# Sequence variants of a nanobody against a Mumia DUF5063 protein

The target is a DUF5063 domain-containing protein from Mumia: MSETTDDELAAVGNAFAEDVEAVLEGLRSLDGMTDPEEVVAGLLVEVSRALTIGARMAAMPRLVPPDRYEPDIGPDIDLDDVRVRLASVLDGFDTYVEVFDPYDDPAAPAAYRISDDVISLAAALAHGMQHARAGRPIEALWWWQFSFLSSWGGETTSALRALQSVISRDRIVGATPAMSPEEPPPDAL

The starting nanobody, numbered sequentially along its chain: QVQLQESGGGLVQPGGSLTLSCAASGYTSSIIAVGWFRQAPGKENEGVAAINLRSGGTTYADSVKGRFTISRDNAKDTVYLRMNSLKPEDTAIYYCASMVLDFENRSYGMYWGQGTQVTVSS

Predicted starting complex, target first:
């Protein structure tokens, strides 16, 4: 009855898991970098890849959860230290203003943080990878699609716009990044 | 832990209305989206409606568009599903589920309520 469809969905889920793993590895490789320009450039690439994955998932028919309850896959990874380090590297431009949903009435701007957006994305992607690694690719696929449509899709889109604005200013004007708290600007402090 | 409690189910005649409530407690600031799902006996789970708690954006299954409305009362940490023009095929156990992303408490994933029965019958 649905076994052939399940086999097809499992194959799709495993293929997406490869793409998700690549994004997670790309994000992981940015942790520990101290040059804000390199981090912004890397983030721009990885959030773009994530949005391409999300768009492909959104183009699929709406998936249903395989079970009434999400299977217990153990503790999620702790990303709070990564978030704090990312916020520190992005000091000076981590906070940005955006109208999150342009279809709100009224559409009001609010403050967001690139570090929060990126780590929320990573947590959502990693949660689905736990399902995929446990041999549940259809659960992973459902989770990624649902979470893209209901959460990280919007957050990641906002972060993309902020990152594009940061890198555009850097490449066109050549602005000096904000100095770290331990390195005062020349002749200014 | 996020905890969810559904209420508002019951028996109703075709064409009638019900409003379901999903009350959240615990680390409710970590809830970023809420969805309603339903399951009839012998059928797969079906996503019914969802609301993004950051933007207020909503989505609906094709089978309920124009008949069901999802909304939120921020002051009460409660999400509602108003169901109008009910049909026998809407008979199911309805579950609310919250999507949680809380880095400090390591609460990721979906938290599900216990469900509330809706029966549409003559």
């Amino acid at each position: 009855m649905s076994e052939t469809t399940d086999d097809e969905l499992a194959a799709v889920g495993n293929a997406f898991a490869e793409d998700v793993e690549a994004v997670l590895e790309g994000l992981r490789s940015l942790d520990g970098m101290t040059d804000p320009e390199e981090v912004v450039a890397g983030l721009l690439v990885e959030v773009s890849r994530a949005l391409t994955i999300g768009a492909r998932m959104a183009a699929m028919p709406r998936l249903v959860p395989p079970d009434r309850y999400e299977p217990d896959i153990g503790p999620d990874i702790d990303l709070d230290d990564v978030r704090v380090r990312l916020a520190s590297v992005l000091d000076g431009f981590d906070t940005y203003v955006e109208v999150f949903d342009p279809y709100d009435d009224p559409a009001a701007p609010a403050a967001y943080r690139i570090s929060d957006d990126v780590i929320s994305l990573a947590a959502a992607l990693a949660h689905g990878m736990q399902h995929a690694r446990a041999g549940r690719p259809i659960e992973a696929l459902w989770w990624w699609q649902f979470s893209f449509l209901s959460s990280w899709g919007g957050e990641t889109t906002s972060a993309l716009r902020a990152l594009q604005s940061v890198i555009s200013r850097d490449r066109i004007v050549g602005a000096t990044p904000a100095m770290s708290p331990e390195e005062p600007p020349p002749d200014a402090l | 832990q996020v905890q969810l409690q559904e209420s508002g189910g019951g028996l109703v005649q075709p064409g009638g209305s019900l409003t379901l409530s999903c009350a959240a407690s615990g680390y409710t600031s970590s809830i970023i989206a809420v969805g309603w799902f339903r399951q009839a006996p012998g059928k797969e789970n079906e996503g019914v409606a969802a609301i993004n708690l950051r933007s207020g954006g909503t989505t609906y299954a094709d089978s309920v568009k124009g008949r069901f409305t999802i909304s939120r009362d921020n002051a009460k940490d409660t999400v509602y599903l108003r169901m109008n023009s009910l049909k026998p095929e809407d008979t199911a156990i309805y579950y609310c589920a919250s999507m949680v992303l809380d880095f400090e408490n390591r609460s990721y994933g979906m938290y599900w309520g216990q469900g509330t029965q809706v029966t549409v019958s003559s």

All structures and binding effects here are computed rather than measured, so they may be mistaken.

1. Would I32T with N52F be considered an affinity-maturing change? In the starting binder, CDR1's Ile32 rests on target Ser151, and CDR2's Asn52 hydrogen-bonds to the backbone of target Ser150. Prediction: No, it erodes affinity. The variant cannot be placed reliably on the target, so no contacts explain the loss.

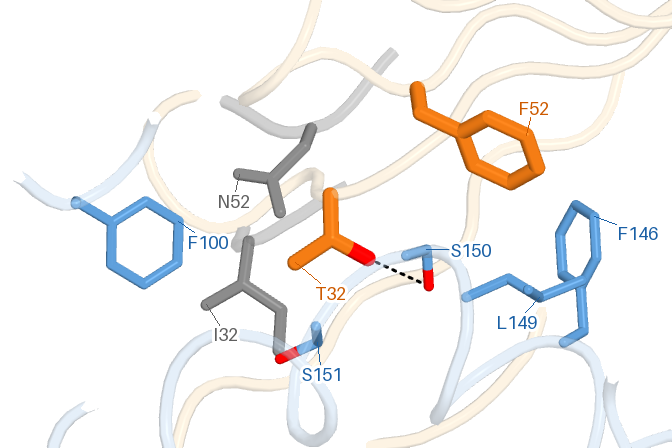
N52F and I32T, with old side chains in gray, new ones in orange, and target residues including Ser150 and Ser151 in blue. In every panel, a dashed line is a polar contact in that particular model; the text counts only contacts that most of the models share.

2. Does I32T with R106A strengthen or weaken binding? Binder Ile32 touches target Ser151, while Arg106 in CDR3 forms a salt bridge with target Asp78. Prediction: It strengthens binding greatly, and this becomes the working design. Thr32 only grazes Ser151, Ala106 still meets Asp78, and binder Tyr108 gains contact with target His127. Shedding the long arginine may let CDR3 settle better, though neither substitution is tested alone.

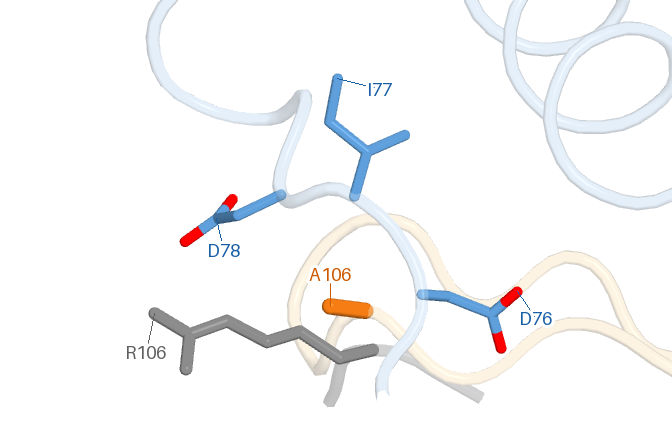
R106A beside target Asp76, Ile77 and Asp78.

3. Is G57A with S107K worth pursuing for binding? Gly57 in CDR2 and Ser107 in CDR3 just brush target Asp101 and Asp76, respectively. Prediction: Yes, it binds better, and both substitutions carry forward. Ala57 sits against Asp101, while Lys107 remains at the fringe of Asp76. The added methyl may fill a gap, and a positive charge may suit this acidic loop.

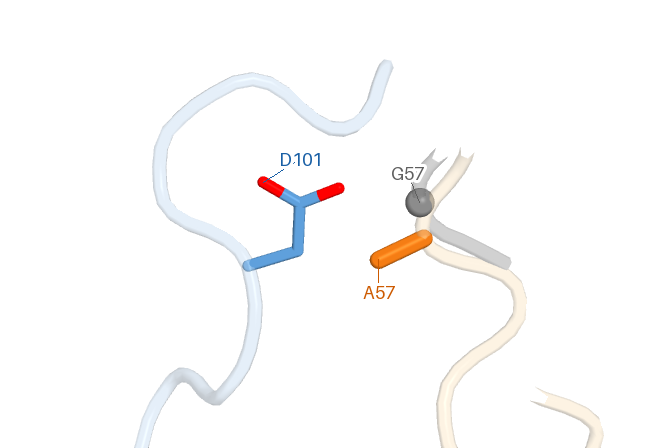
G57A beside target Asp101.

4. Would N52H with M110L mature affinity? Binder Asn52 bonds to the backbone of target Ser150. Met110 in CDR3 lies against the target's Trp142, Trp143 and Phe146, its backbone bonded to target Glu70. Prediction: No, affinity falls sharply. His52 contacts target Phe100 and shifts its hydrogen bond to the Ser151 backbone, while Leu110 loses Trp143. Branched leucine may span the aromatic patch less well than flexible methionine, though histidine could share the blame.

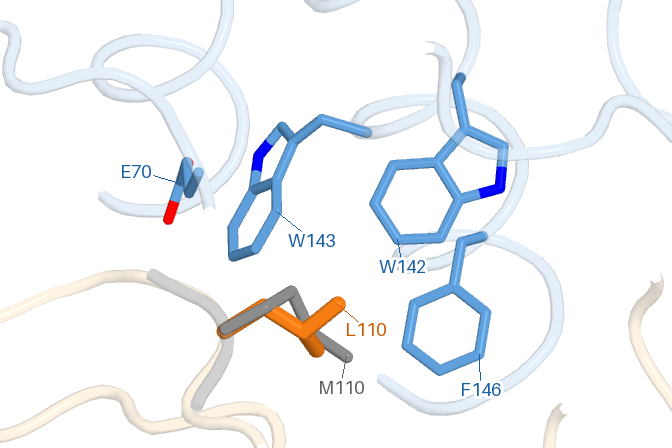
M110L among target Glu70, Trp142, Trp143 and Phe146.

5. Does L101N with M110F tighten or loosen binding? Leu101 in CDR3 leans on target Ser120, and binder Met110 covers the aromatic patch. Prediction: It loosens binding considerably. Asn101 hydrogen-bonds to Ser120, and Phe110 keeps the aromatic contacts but loses the backbone bond to target Glu70. Binder Phe37 also leaves target Phe146, suggesting that the rigid ring may displace its neighbors.

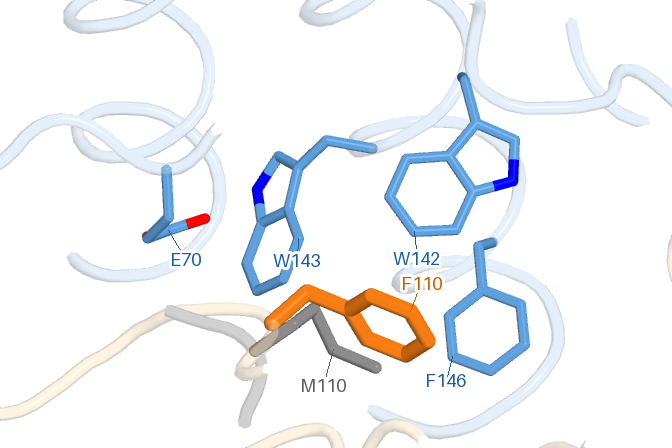
M110F with target Glu70, Trp142, Trp143 and Phe146.

6. Is L101Q with G109T worth taking further? Binder Leu101 touches target Ser120, and CDR3's Gly109 skims target Glu70, His127 and Trp143. Prediction: No, it binds much worse. Gln101 hydrogen-bonds to Ser120 and Thr109 to His127, but binder Ala106 and Tyr108 lose packing against target Asp78 and Asp76. Polar groups must shed water to bond at an interface, and these bonds may not repay that cost.

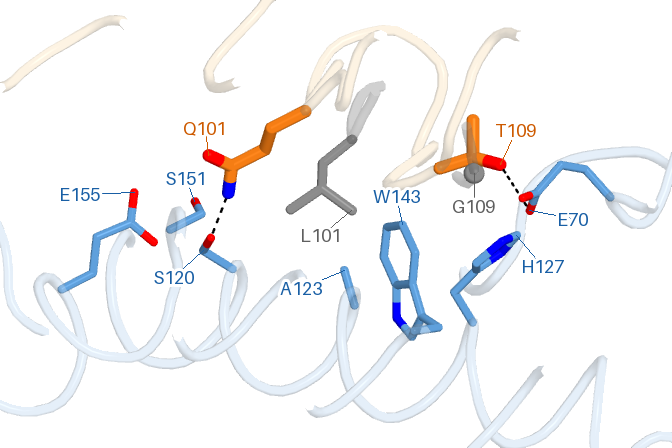
L101Q and G109T with target Glu70, Ser120, His127 and Trp143.

7. Would M99V with G109H count as affinity maturation? Met99 in CDR3 reaches target Trp143, Ser147 and Ser151, while binder Gly109 makes only glancing contact. Prediction: No, affinity erodes badly. Val99 trades those partners for target Phe146, His109 finds no stable partner, and CDR3 loses backbone bonds to target Asp76. Valine may be too short to replace methionine, and histidine may disturb the loop.

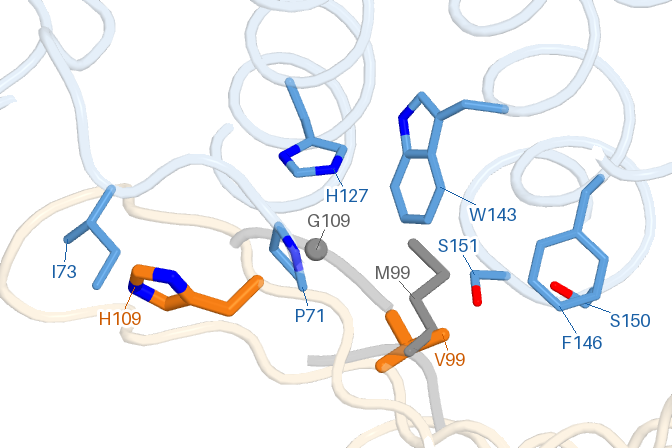
M99V and G109H near target His127, Trp143, Phe146 and Ser151.

8. Does R54T with M99Y strengthen or weaken binding? Arg54 in CDR2 forms salt bridges with target Asp117 and Glu155, and binder Met99 nestles against target Trp143, Ser147 and Ser151. Prediction: It weakens binding severely. No dependable model of the complex emerges, so lost charge pairing and crowding by tyrosine are only possible explanations.

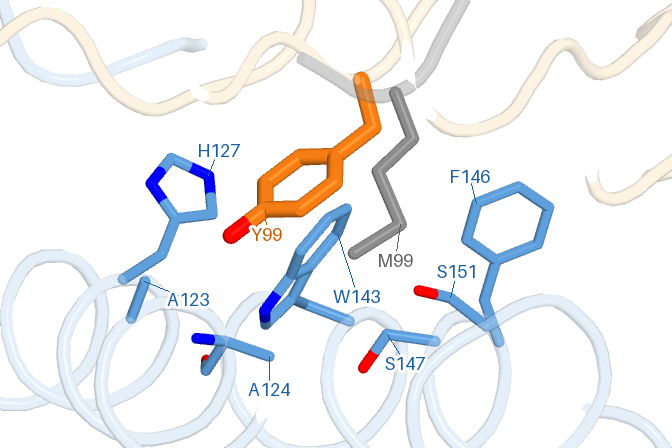
M99Y with target His127, Trp143, Phe146 and Ser147.

9. Is M99I with F103R worth pursuing? Binder Met99 contacts target Trp143, Ser147 and Ser151, and CDR3's Phe103 lies along a target helix at Ile119, Ser120 and Ala123. Prediction: No, it binds far worse. Ile99 touches target Phe146 and Ser147 but misses Trp143. Arg103 forms a salt bridge with target Asp116 yet sits close to target Arg83. Both isoleucine's shorter reach and repulsion between the arginines could contribute.

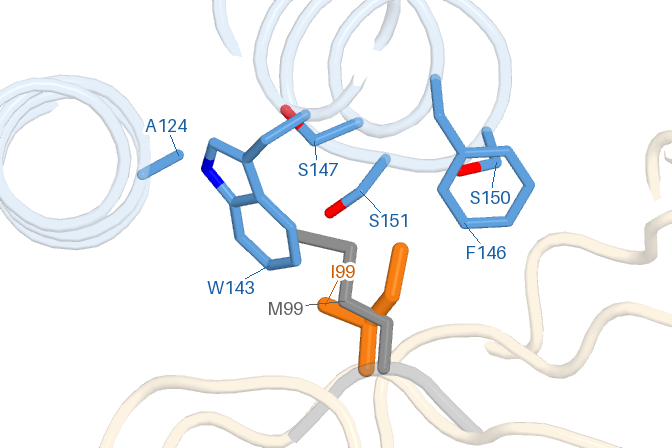
M99I among target Trp143, Phe146, Ser147 and Ser151.

10. Would T32L with G109N improve affinity? Binder Thr32 grazes target Ser151, and binder Gly109 lightly meets target Glu70, His127 and Trp143. Prediction: No, affinity drops steeply. Leu32 remains peripheral, and Asn109 makes no lasting contact. Binder Ala106 and Tyr108 lose their backbone bonds to target Asp76, so a shift in CDR3 may outweigh the packing gained elsewhere.

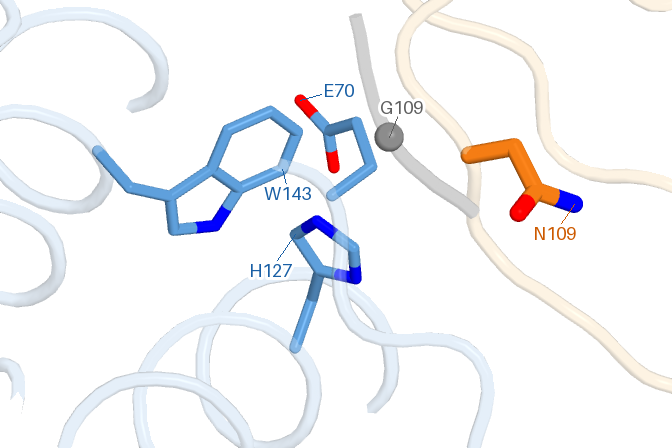
G109N near target Glu70, His127 and Trp143.

11. Does F103K with G109R make binding stronger or weaker? Binder Phe103 rests on target Ile119, Ser120 and Ala123, while binder Gly109 hardly engages the target. Prediction: Stronger, and both substitutions join the working design. Lys103 forms a salt bridge with target Asp116, and binder Glu104 gains one with target Arg83. Arg109 only brushes target Glu70, Ile73 and His127. The new charge pairs are a plausible cause, though Arg109 may also help against this acidic target.

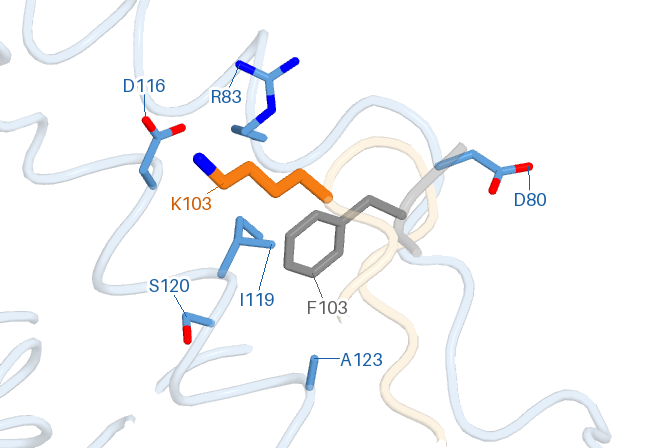
F103K with target Arg83, Asp116, Ile119 and Ser120.

12. Is A106R with R109G, which restores two starting residues, worth pursuing? Binder Ala106 now tucks against target Leu79 and Ile119, and binder Arg109 skims target Glu70, Ile73 and His127. Prediction: No, it binds much less well. Arg106 instead meets target Asp76 and Asp78, while Gly109 makes little contact. The salt bridges from binder Lys103 and Glu104 disappear, perhaps because the larger residue at 106 repositions the loop.

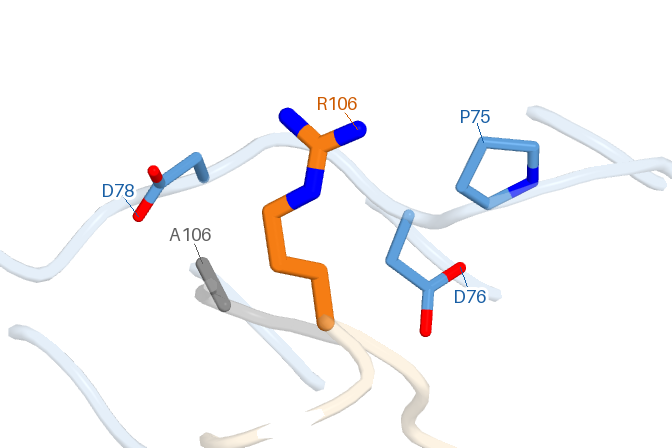
A106R near target Pro75, Asp76 and Asp78, with the old binder laid onto the new pose.

13. Would K103F with A106R be an affinity-maturing change? Binder Lys103 pairs with target Asp116, and binder Ala106 touches target Leu79 and Ile119. Prediction: No, it costs a great deal of affinity. Phe103 contacts target Leu79, Asp80, Arg83 and Ile119, while Arg106 runs along target Pro75 to Asp78. The salt bridges from binder positions 103 and 104 are again lost, and the new packing apparently cannot compensate.

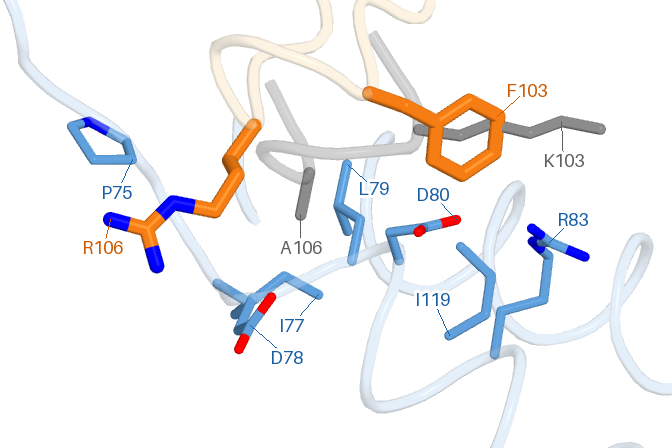
A106R and K103F near target Asp78, Leu79, Arg83 and Ile119, with the old binder overlaid on the new pose.

14. Does N105P with Y108L strengthen or weaken binding? In CDR3, Asn105 just reaches target Asp80. Tyr108 fits against target Ala123, Ala124, His127 and Trp143, with hydrogen bonds to His127 and Ser151. Prediction: It weakens binding greatly. The modelled complex is too uncertain to interpret. Leucine lacks tyrosine's ring and hydroxyl, and proline restricts the backbone, so either could be responsible.

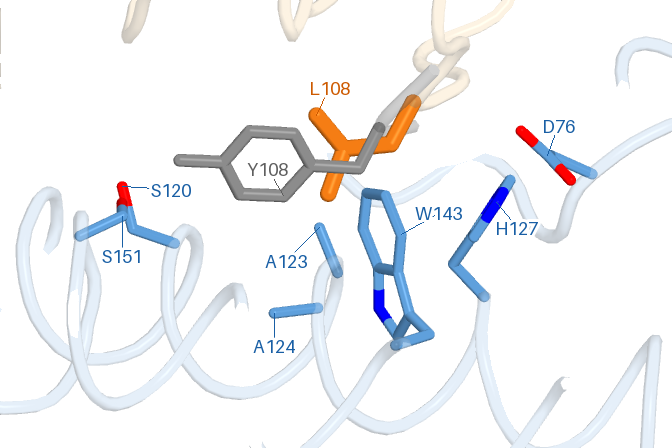
Y108L among target Ala123, Ala124, His127, Trp143 and Ser151.

15. Is A57N with M110N worth keeping for binding? Binder Ala57 now only grazes target Asp101, while binder Met110 spans target Glu70, Trp142, Trp143 and Phe146. Prediction: No, it binds far more weakly. Asn57 hydrogen-bonds to Asp101 and Asn110 to Glu70, but Asn110 loses Trp142 and Phe146, and the CDR3 salt bridges break. A short, polar amide probably makes a poor cover for aromatic rings.

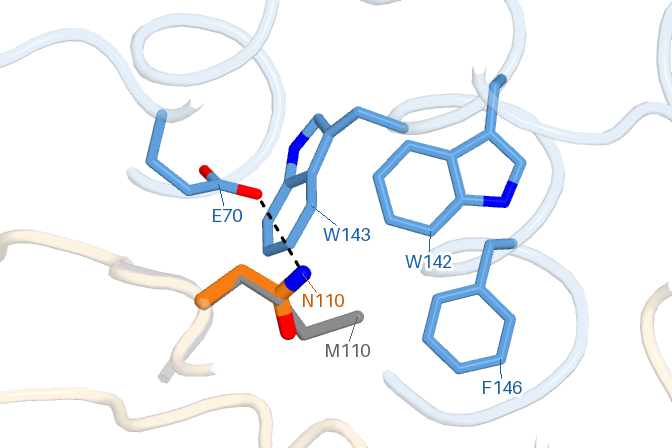
M110N beside target Glu70, Trp142, Trp143 and Phe146.

16. Would S55K with A57N mature affinity? In CDR2, Ser55 rests on target Phe100, and Ala57 lightly touches target Asp101. Prediction: No, it erodes affinity. Lys55 keeps Phe100, reaches target Tyr112 and Glu155, and forms a salt bridge with target Asp117, while Asn57 sits against Asp101. Binder Arg54 loses Tyr112 and may be competing with the lysine, but the contacts do not clearly explain the decline.

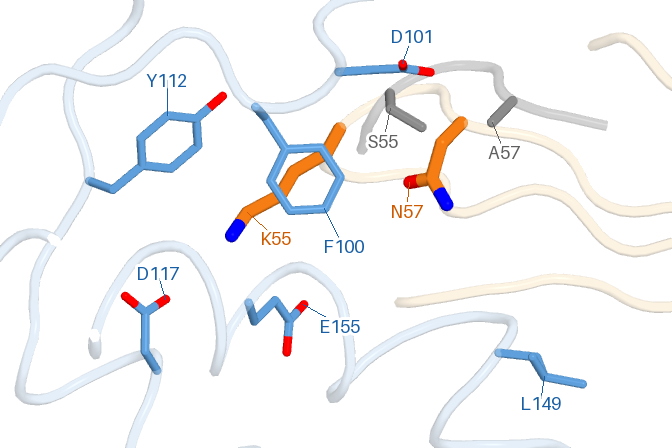
S55K and A57N with target Phe100, Asp101, Tyr112, Asp117 and Glu155.

The best design overall is variant 11, which carries I32T, G57A, F103K, R106A, S107K and G109R. Its interface is modelled with confidence, and it is predicted to bind far better than the start.

Its sequence is: QVQLQESGGGLVQPGGSLTLSCAASGYTSSITAVGWFRQAPGKENEGVAAINLRSGATTYADSVKGRFTISRDNAKDTVYLRMNSLKPEDTAIYYCASMVLDKENAKYRMYWGQGTQVTVSS

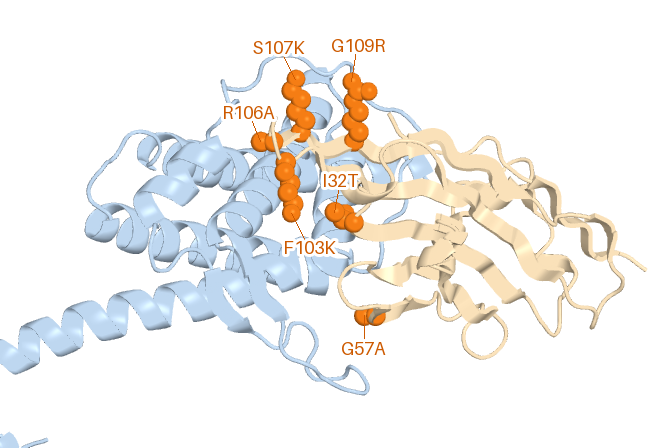
The whole final complex, with the target in pale blue, the binder in pale orange and side chains that differ from the start as orange spheres.

What does this target want from a binder? Substitutions come in pairs here, so single-position preferences are inferences. The predictions favor flexible, nonpolar methionines at binder positions 99 and 110 over the target's Trp142, Trp143 and Phe146, with binder Tyr108 against target His127 and binder Leu101 on target Ser120. Framework Phe37 helps cover the aromatic patch, while framework Tyr95 and Trp112 meet target Arg68.

Around that core, the predictions favor matched charges: binder Arg54 with target Asp117 and Glu155, binder Lys103 with target Asp116, and binder Glu104 with target Arg83. They also favor keeping the binder's Asn52 and using a small alanine at 57 and 106. At binder position 109, arginine appears in an improved variant, whereas threonine, histidine and asparagine appear only in poorer ones.

The predictions argue against arginine at 106 and against branched, aromatic or polar replacements for the methionines. Be wary of trading a nonpolar side chain for an extra hydrogen bond at 101 or 110, since every variant that does so is predicted to bind much worse.